Scientist: How does a nanobody grip a largely helical surface where charges of both signs lie among hydrophobic side chains? That is the problem posed by this HTH gntR-type domain-containing protein from Streptomyces.

The target: MGPKSEPVYRTIREWIATGKYSPGSKLPSERTLSEELEIGRTALRQVLAKLVAEGVVEVHGRSSYRVPDRSVTTEAPADVEPNPGRSMASGRCTTTAG

The starting nanobody: EVQLVESGGGLVQPGGSLRLSCAASGRPFSVYNMAWFRQAPGQEREFVAGIKHIGGSTLYADSVRGRFTNSRDNSKNTLYLQMNSLRAEDTAVYYCAALLPPPRYDLYDESSYDYWGQGTLVTVSS

Predicted structure:
């Protein structure tokens, strides 16, 4: 990252580290970030790409970003696509014949 | 948590000068916008001077513009307020404040600031 990008990168990481933007909340638009943090759009996109690659933020929709929601949900999607046929081929189906 | 400790307050004659310091610790000082506020007896706290962490832009209340200079030294985690040509109306407790800037905020509004020092008293009296 260039010299102008490093303060912006550190600022966004500090936002997340201190809970300024909470898990699941949206970050401001690229335009707003560019204006308020006094950084060009190209350099900002490089900062955001690095933060996404590090798992610090995630893409939300077409051109917006959010803080990952680290909260565990009780409704796991795994219940939506179970594959019981593969599990049951291992011999578990014989126990119900009785 | 950011901890802020002001120092340098005291008694000074009108027309005199004083330099306040604010030592910061606990979080990376370089990413915080910093400001000075003051509160005279019986008055609401008011903005005095601010300095942004990116670009280094400084902002001043009209009442102190040209007389006060706000500066920061990130290598020492310290904010300074050089106060010249002091007047009786500058008498107040001066507070250091730190803001981790969201993209939209009012640098002049005390409710924007996350962390505050305990204050240092400045008395301008003949």
């Amino acid at each position: 990252m260039g010299p102008k990008s490093e303060p912006v990168y550190r600022t966004i990481r500090e936002w997340i580290a201190t809970g300024k933007y909470s898990p699941g909340s949206k970050l401001p638009s690229e335009r707003t970030l560019s204006e308020e943090l006094e950084i060009g759009r190209t350099a900002l996109r490089q900062v955001l790409a690095k933060l996404v690659a590090e798992g610090v933020v995630e893409v939300h929709g077409r051109s917006s970003y959010r803080v990952p929601d680290r909260s565990v949900t009780t409704e796991a999607p795994a219940d939506v696509e179970p594959n019981p046929g593969r599990s049951m081929a291992s011999g578990r189906c014989t126990t119900t014949a009785g | 948590e950011v901890q802020l400790v002001e120092s340098g307050g005291g008694l000074v004659q009108p027309g005199g000068s004083l330099r306040l310091s604010c030592a910061a610790s606990g979080r990376p000082f370089s990413v915080y916008n910093m400001a000075w506020f003051r509160q005279a007896p019986g008055q609401e706290r008011e903005f005095v001077a601010g300095i942004k962490h990116i670009g280094g832009s400084t902002l001043y209340a009209d009442s102190v513009r040209g007389r006060f200079t706000n500066s920061r030294d990130n290598s020492k985690n310290t904010l300074y307020l050089q106060m010249n040509s002091l007047r009786a109306e500058d008498t107040a407790v001066y507070y250091c404040a730190a803001l981790l800037p969201p993209p939209r905020y009012d640098l002049y509004d005390e409710s924007s600031y996350d962390y505050w020092g305990q204050g240092t008293l400045v008395t301008v009296s003949s």

Colleague: It has to cover the hydrophobic parts while giving the charges partners or leaving them in water. Every structure and binding outcome here is predicted, not measured. Numbering is sequential along each chain, with no antibody scheme, and each step is compared with the template, the best design so far.

Scientist: Might Pro102Arg, in the binder's CDR3, be expected to bind more poorly?

Colleague: Yes, poorer binding is expected. A rigid ring becomes a long, positive side chain, but neither version has a reliable pose, so contacts cannot explain it.

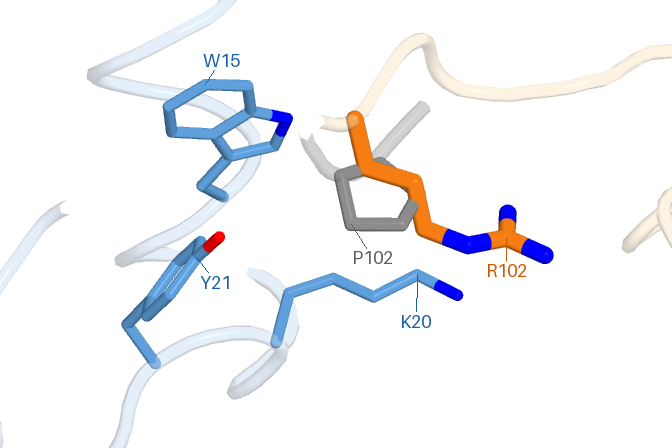
Pro102Arg, with the old side chain gray, the new one orange, and target Trp15, Lys20 and Tyr21 blue. Only one of the repeated predictions is pictured each time, with dashes for its possible hydrogen bonds; the discussion ignores those that don't recur across predictions.

Scientist: Predict which way Gly55Leu with Ser57Phe shifts affinity.

Colleague: Downward, by prediction. Both add hydrophobic bulk to CDR2, but the binder's placement stays uncertain and neither can be blamed alone.

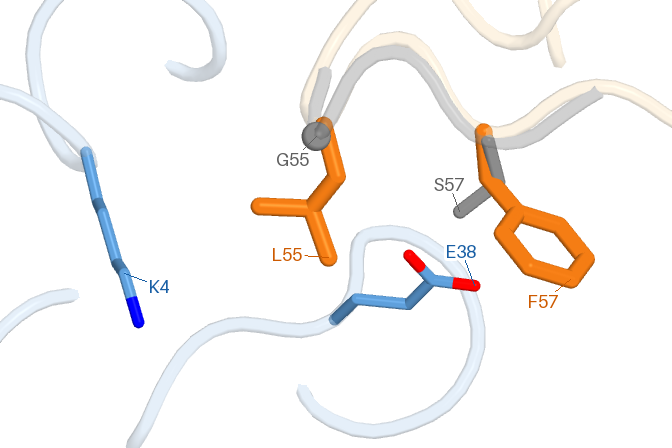
Gly55Leu and Ser57Phe near target Lys4 and Glu38, with the old binder laid onto the new pose.

Scientist: Would Leu100Ile bind any differently from the template?

Colleague: Yes, it is predicted to bind more weakly. This CDR3 side chain now branches nearer the backbone, but there is no dependable interface to interpret.

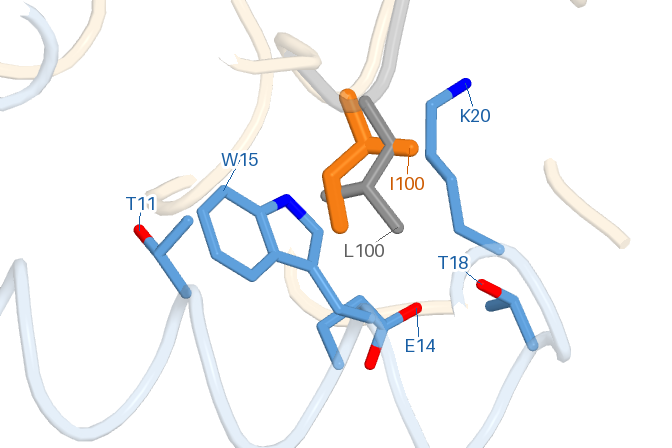
Leu100Ile with target Thr11, Glu14, Trp15, Thr18 and Lys20.

Scientist: I wonder how Lys52Glu affects recognition of the target.

Colleague: Predicted recognition suffers. A CDR2 charge turns from positive to negative, again without a settled pose to show why that matters.

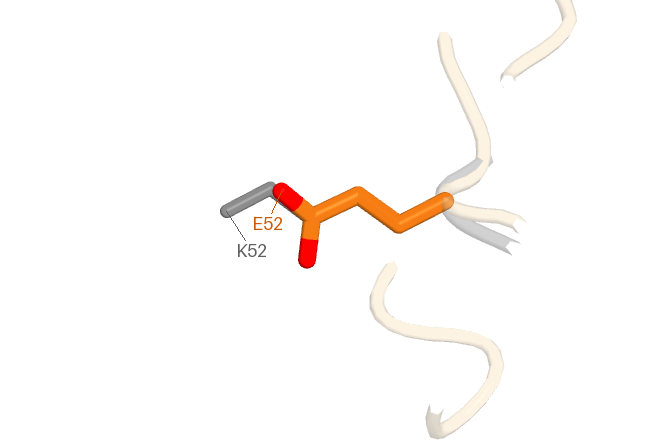
Lys52Glu, with the old binder laid onto the new pose.

Scientist: Might Tyr105Lys, in CDR3, weaken binding?

Colleague: No, it is expected to bind better, and it becomes the template. A credible pose now emerges, although Lys105 makes no lasting contact with the target. The benefit may be indirect, perhaps through the loop's shape or charge.

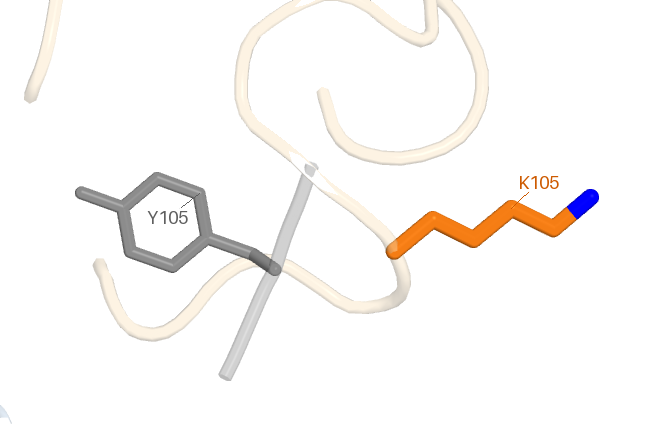
Tyr105Lys, with the old binder superimposed on the new pose.

Scientist: Which way does Pro101Val move affinity?

Colleague: Predicted affinity drops. In the template's CDR3, Pro101 makes a backbone hydrogen bond to target Trp15; with valine the whole pose becomes doubtful. Proline's ring may hold the loop in a useful shape.

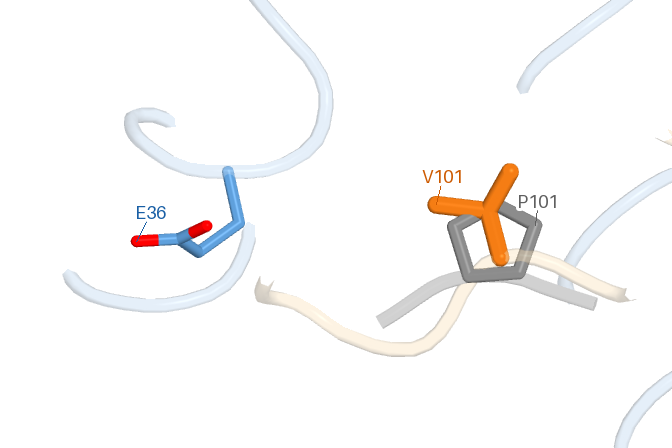
Pro101Val with target Glu36.

Scientist: Would Val31Ile, in CDR1, make any difference?

Colleague: Yes, modelled binding is weaker. Both side chains rest against target Arg10, Thr11 and Glu14, but binder His53 loses its hydrogen bond to Thr11. The extra carbon may disturb the neighbouring fit in this template.

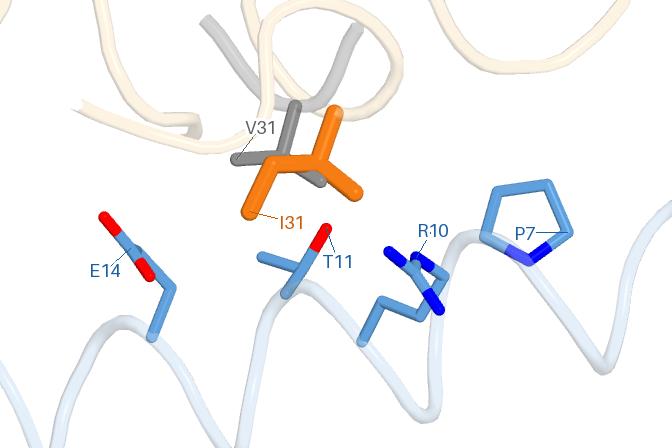
Val31Ile with target Pro7, Arg10, Thr11 and Glu14.

Scientist: Help me understand what Pro102Arg does to recognition with Lys105 in the binder.

Colleague: Predicted recognition improves greatly, and the change is kept. Arginine lies against target Trp15 and Lys20, as proline does, despite sharing Lys20's charge. Binder positions 100 and 102 lose their backbone hydrogen bonds to Lys20, and Val31 leaves target Thr11. Meanwhile binder His53 meets target Pro7 and hydrogen-bonds to its backbone, and binder Ile54 reaches target Val8. Better seating of CDR2 may outweigh the losses. Since the same change hurts the starting design, its value appears to depend on Lys105.

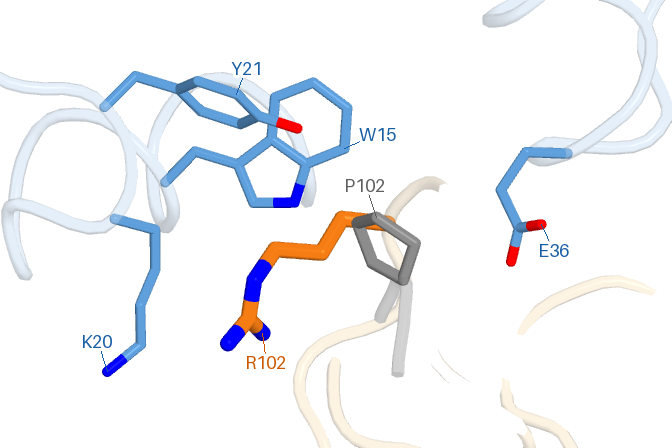
Pro102Arg with target Trp15, Lys20, Tyr21 and Glu36.

Scientist: Might Ser30Asp bind more poorly?

Colleague: No, similar binding is expected, so the template stands. This CDR1 position trades a hydrogen bond to target Arg10 for a salt bridge. The cost of stripping water from the charges may offset their attraction.

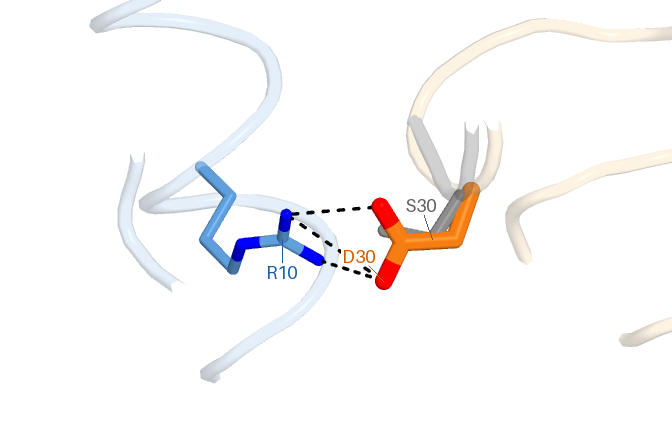
Ser30Asp beside target Arg10, with the old binder laid onto the new pose.

Scientist: Predict the direction for Asp114Trp.

Colleague: Sharply downward in computed affinity. Asp114, in CDR3, forms a salt bridge with target Lys20, and with tryptophan no reliable pose remains. The lost charge pair, the added bulk or both could be responsible.

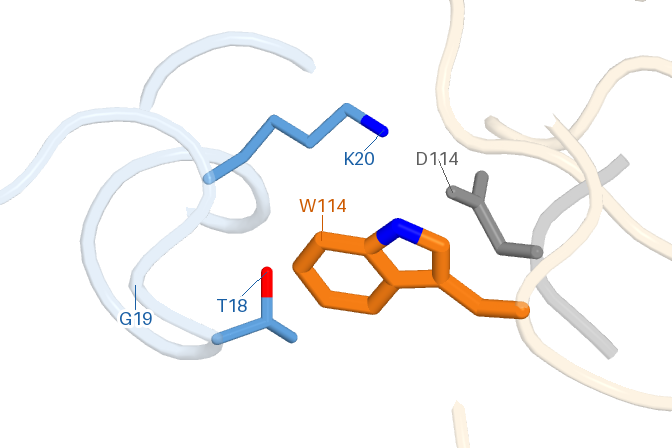
Asp114Trp with target Thr18, Gly19 and Lys20.

Scientist: Would Tyr115Pro, next door, bind any differently?

Colleague: Yes, far more weakly, by prediction. Tyr115 only grazes target Thr18 and Lys20, yet proline leaves the binder's placement uncertain. Such light contacts hardly explain that; proline may distort the base of CDR3.

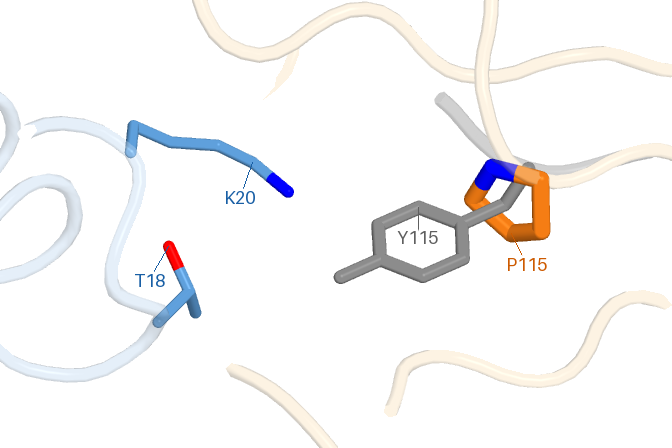
Tyr115Pro near target Thr18 and Lys20, with the variant laid onto the earlier design's pose.

Scientist: I wonder what Arg102Ser does to recognition.

Colleague: It is predicted to suffer badly. Arginine's contacts with target Trp15 and Lys20 give way to an unsettled pose. Serine removes the like charge beside Lys20, but probably offers neither arginine's packing surface nor proline's rigidity.

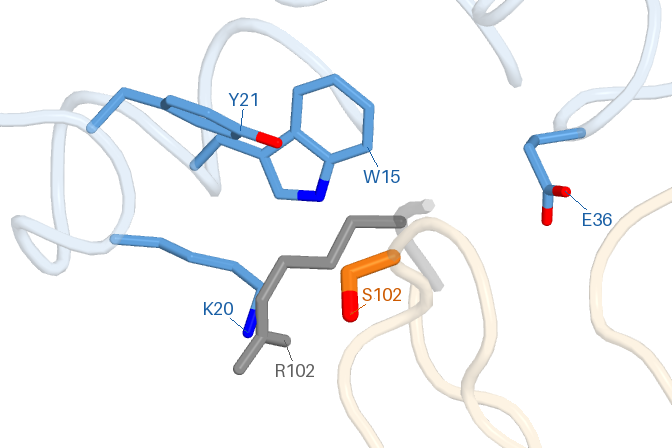
Arg102Ser with target Trp15, Lys20, Tyr21 and Glu36.

Scientist: Might Ser30Asp and Val31Ile together bind more poorly?

Colleague: No, better binding is expected, and both join the template. Asp30 forms the salt bridge with target Arg10, while Ile31 keeps target Arg10 and Glu14 and adds Pro7. Binder Ile54 moves from target Val8 to Glu38, and binder His53 loses its hydrogen bonds to Pro7 and Thr11. Asp30 alone makes little difference, so isoleucine seems to contribute here. Its earlier setback comes without Asp30 or Arg102, suggesting that it needs one or both.

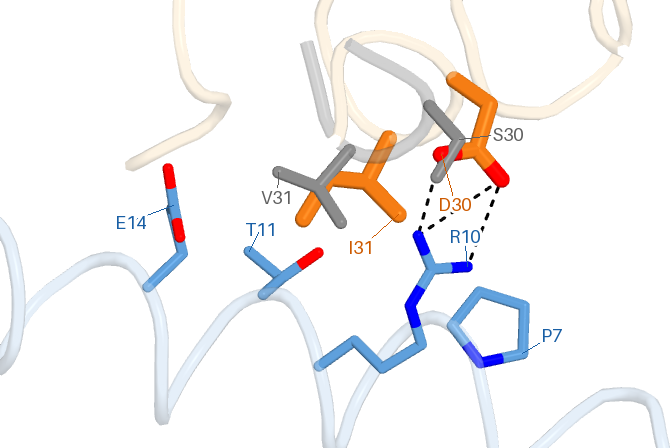
Ser30Asp and Val31Ile with target Pro7, Arg10, Thr11 and Glu14.

Scientist: Where does Asp30Asn with Tyr115Arg take affinity?

Colleague: Steeply downward, in the prediction. Neutral Asn30 merely brushes target Arg10, and Arg115 gives up tyrosine's slight touch on target Thr18. Binder Tyr32 and Ile54 also lose their packing against target Glu14 and Glu38, respectively. The missing salt bridge may matter, but the two changes cannot be separated.

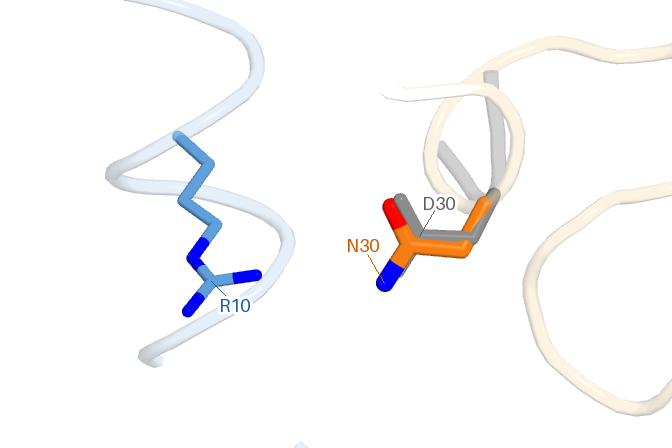
Asp30Asn with target Arg10.

Scientist: Would Arg104Leu alter binding?

Colleague: No, modelled binding is essentially the same, and Arg104 stays. Neither side chain at this CDR3 position engages the target consistently, which may explain the tolerance.

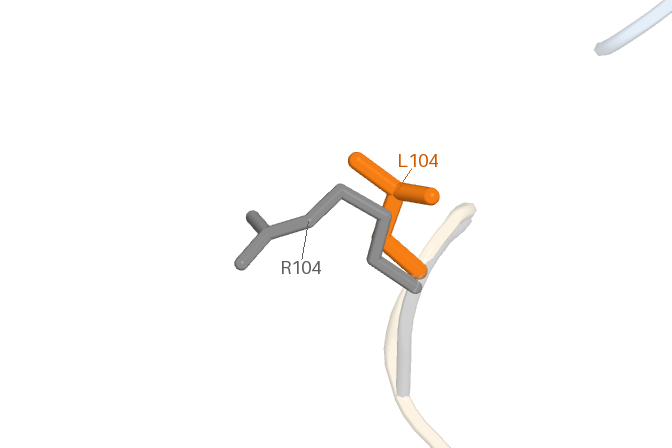
Arg104Leu, with no target residue near enough to draw.

Scientist: How does Pro101Val affect recognition in the present template?

Colleague: Predicted recognition suffers again. Valine keeps the backbone hydrogen bond to target Trp15, but the pose moves: binder Ile54 leaves target Glu38, and Arg102's charge is no longer near target Lys20. Proline's value therefore seems to lie in shaping the loop, beyond that one bond.

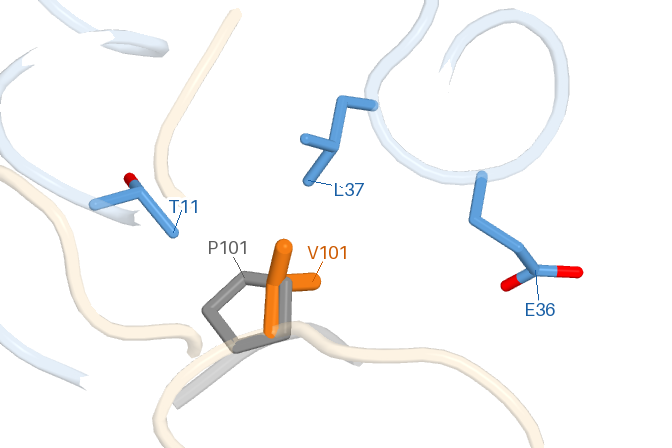
Pro101Val with target Thr11, Glu36 and Leu37.

Scientist: Might Pro28Leu, in CDR1, weaken binding?

Colleague: Yes, poorer binding is expected. Leucine still sits against target Glu14, but the binder shifts, so its Tyr32 loses packing there while its Leu100 picks up target Thr11. This proline may also help position its neighbours.

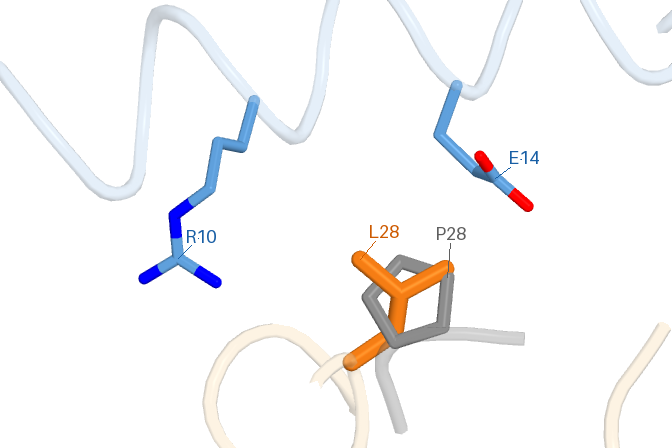
Pro28Leu with target Arg10 and Glu14.

Scientist: Predict the shift for Arg27His with Pro28Ile.

Colleague: Downward; affinity is expected to drop. Arg27's salt bridge and Pro28's packing, both with target Glu14, disappear. His27 only skims target Arg10, and Ile28 has no stable partner. Shorter, mostly neutral histidine is probably a poor match for glutamate, though either change could cause the decline.

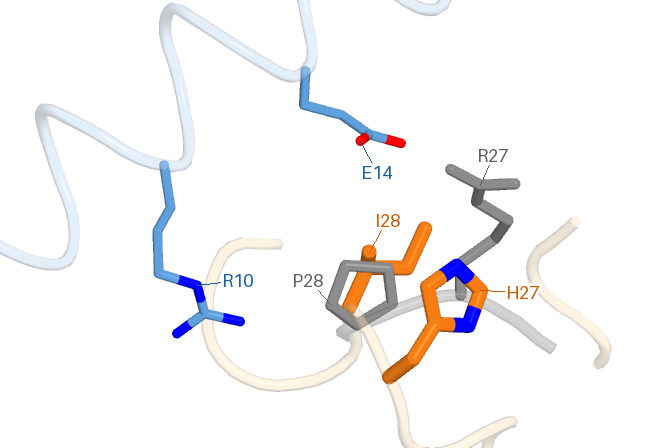
Arg27His and Pro28Ile near target Arg10 and Glu14, with the old binder laid onto the new pose.

Scientist: Would Ile31Thr with Arg102Pro bind differently from the template?

Colleague: Yes, it is predicted to bind far more weakly. Thr31 keeps target Arg10 and Glu14 but swaps Pro7 for Thr11. Pro102 keeps target Trp15 and Lys20, adding Glu36 and a backbone hydrogen bond to Lys20. The pose shifts: binder His53 hydrogen-bonds to Thr11, binder Ile54 trades target Glu38 for Pro7 and Val8, and binder Pro103 leaves target Pro28 and Thr32. The new contacts apparently cannot repay those lost, and neither change is isolated here.

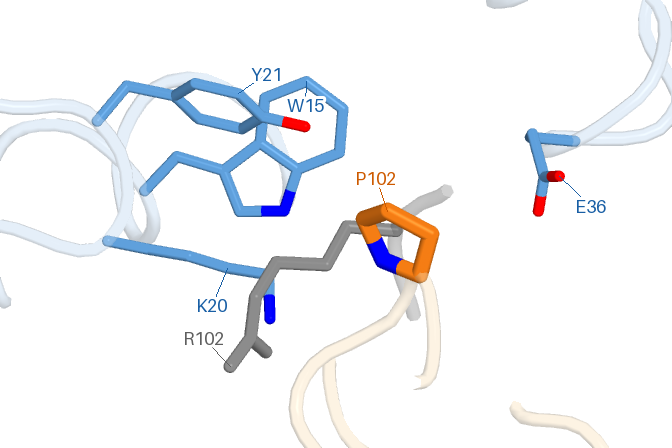
Arg102Pro with target Trp15, Lys20, Tyr21 and Glu36.

Scientist: Which design comes out best overall?

Colleague: The one carrying Ser30Asp, Val31Ile, Pro102Arg and Tyr105Lys. It is predicted to bind far better than the start, with a confidently modelled interface.

Its sequence: EVQLVESGGGLVQPGGSLRLSCAASGRPFDIYNMAWFRQAPGQEREFVAGIKHIGGSTLYADSVRGRFTNSRDNSKNTLYLQMNSLRAEDTAVYYCAALLPRPRKDLYDESSYDYWGQGTLVTVSS

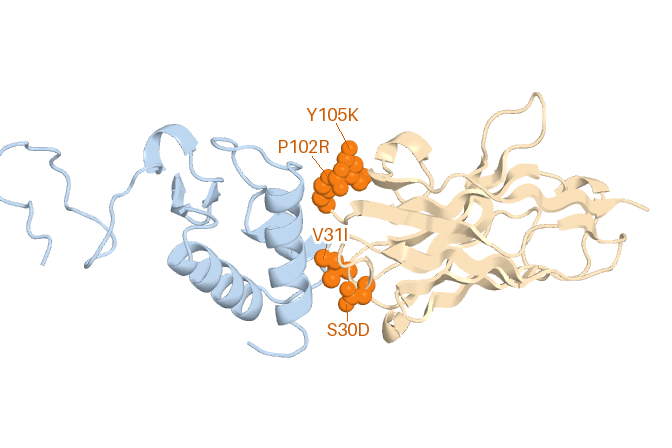
The final complex, with the target pale blue, the binder pale orange and side chains that differ from the start as orange spheres.

Scientist: So what does this target want from a binder?

Colleague: The predictions favor opposite charges around a packed centre. Binder Arg27 pairs with target Glu14, Asp30 with target Arg10, Lys52 with target Glu38, and Asp114 with target Lys20. In CDR1, Pro28 and hydrogen-bonding Tyr32 also meet Glu14, while hydrophobic Ile31 spans target Pro7, Arg10 and Glu14. In CDR2, His53 touches target Pro7, and Ile54 covers target Leu37 and Glu38.

In CDR3, they favor substantial side chains, Leu100 and Arg102, against target Trp15 and Lys20. Rigid Pro101 offers its backbone to Trp15, and Pro103 rests on target Pro28, Thr32 and Glu36. Lys105 helps without a steady contact.

They argue against replacing the binder's prolines at 28 and 101, shrinking Arg102, exchanging Asp114 for a bulky neutral residue, or putting proline at 115. They also favor judging changes in combination: an added salt bridge need not help alone, and a side chain that hurts one template can improve another.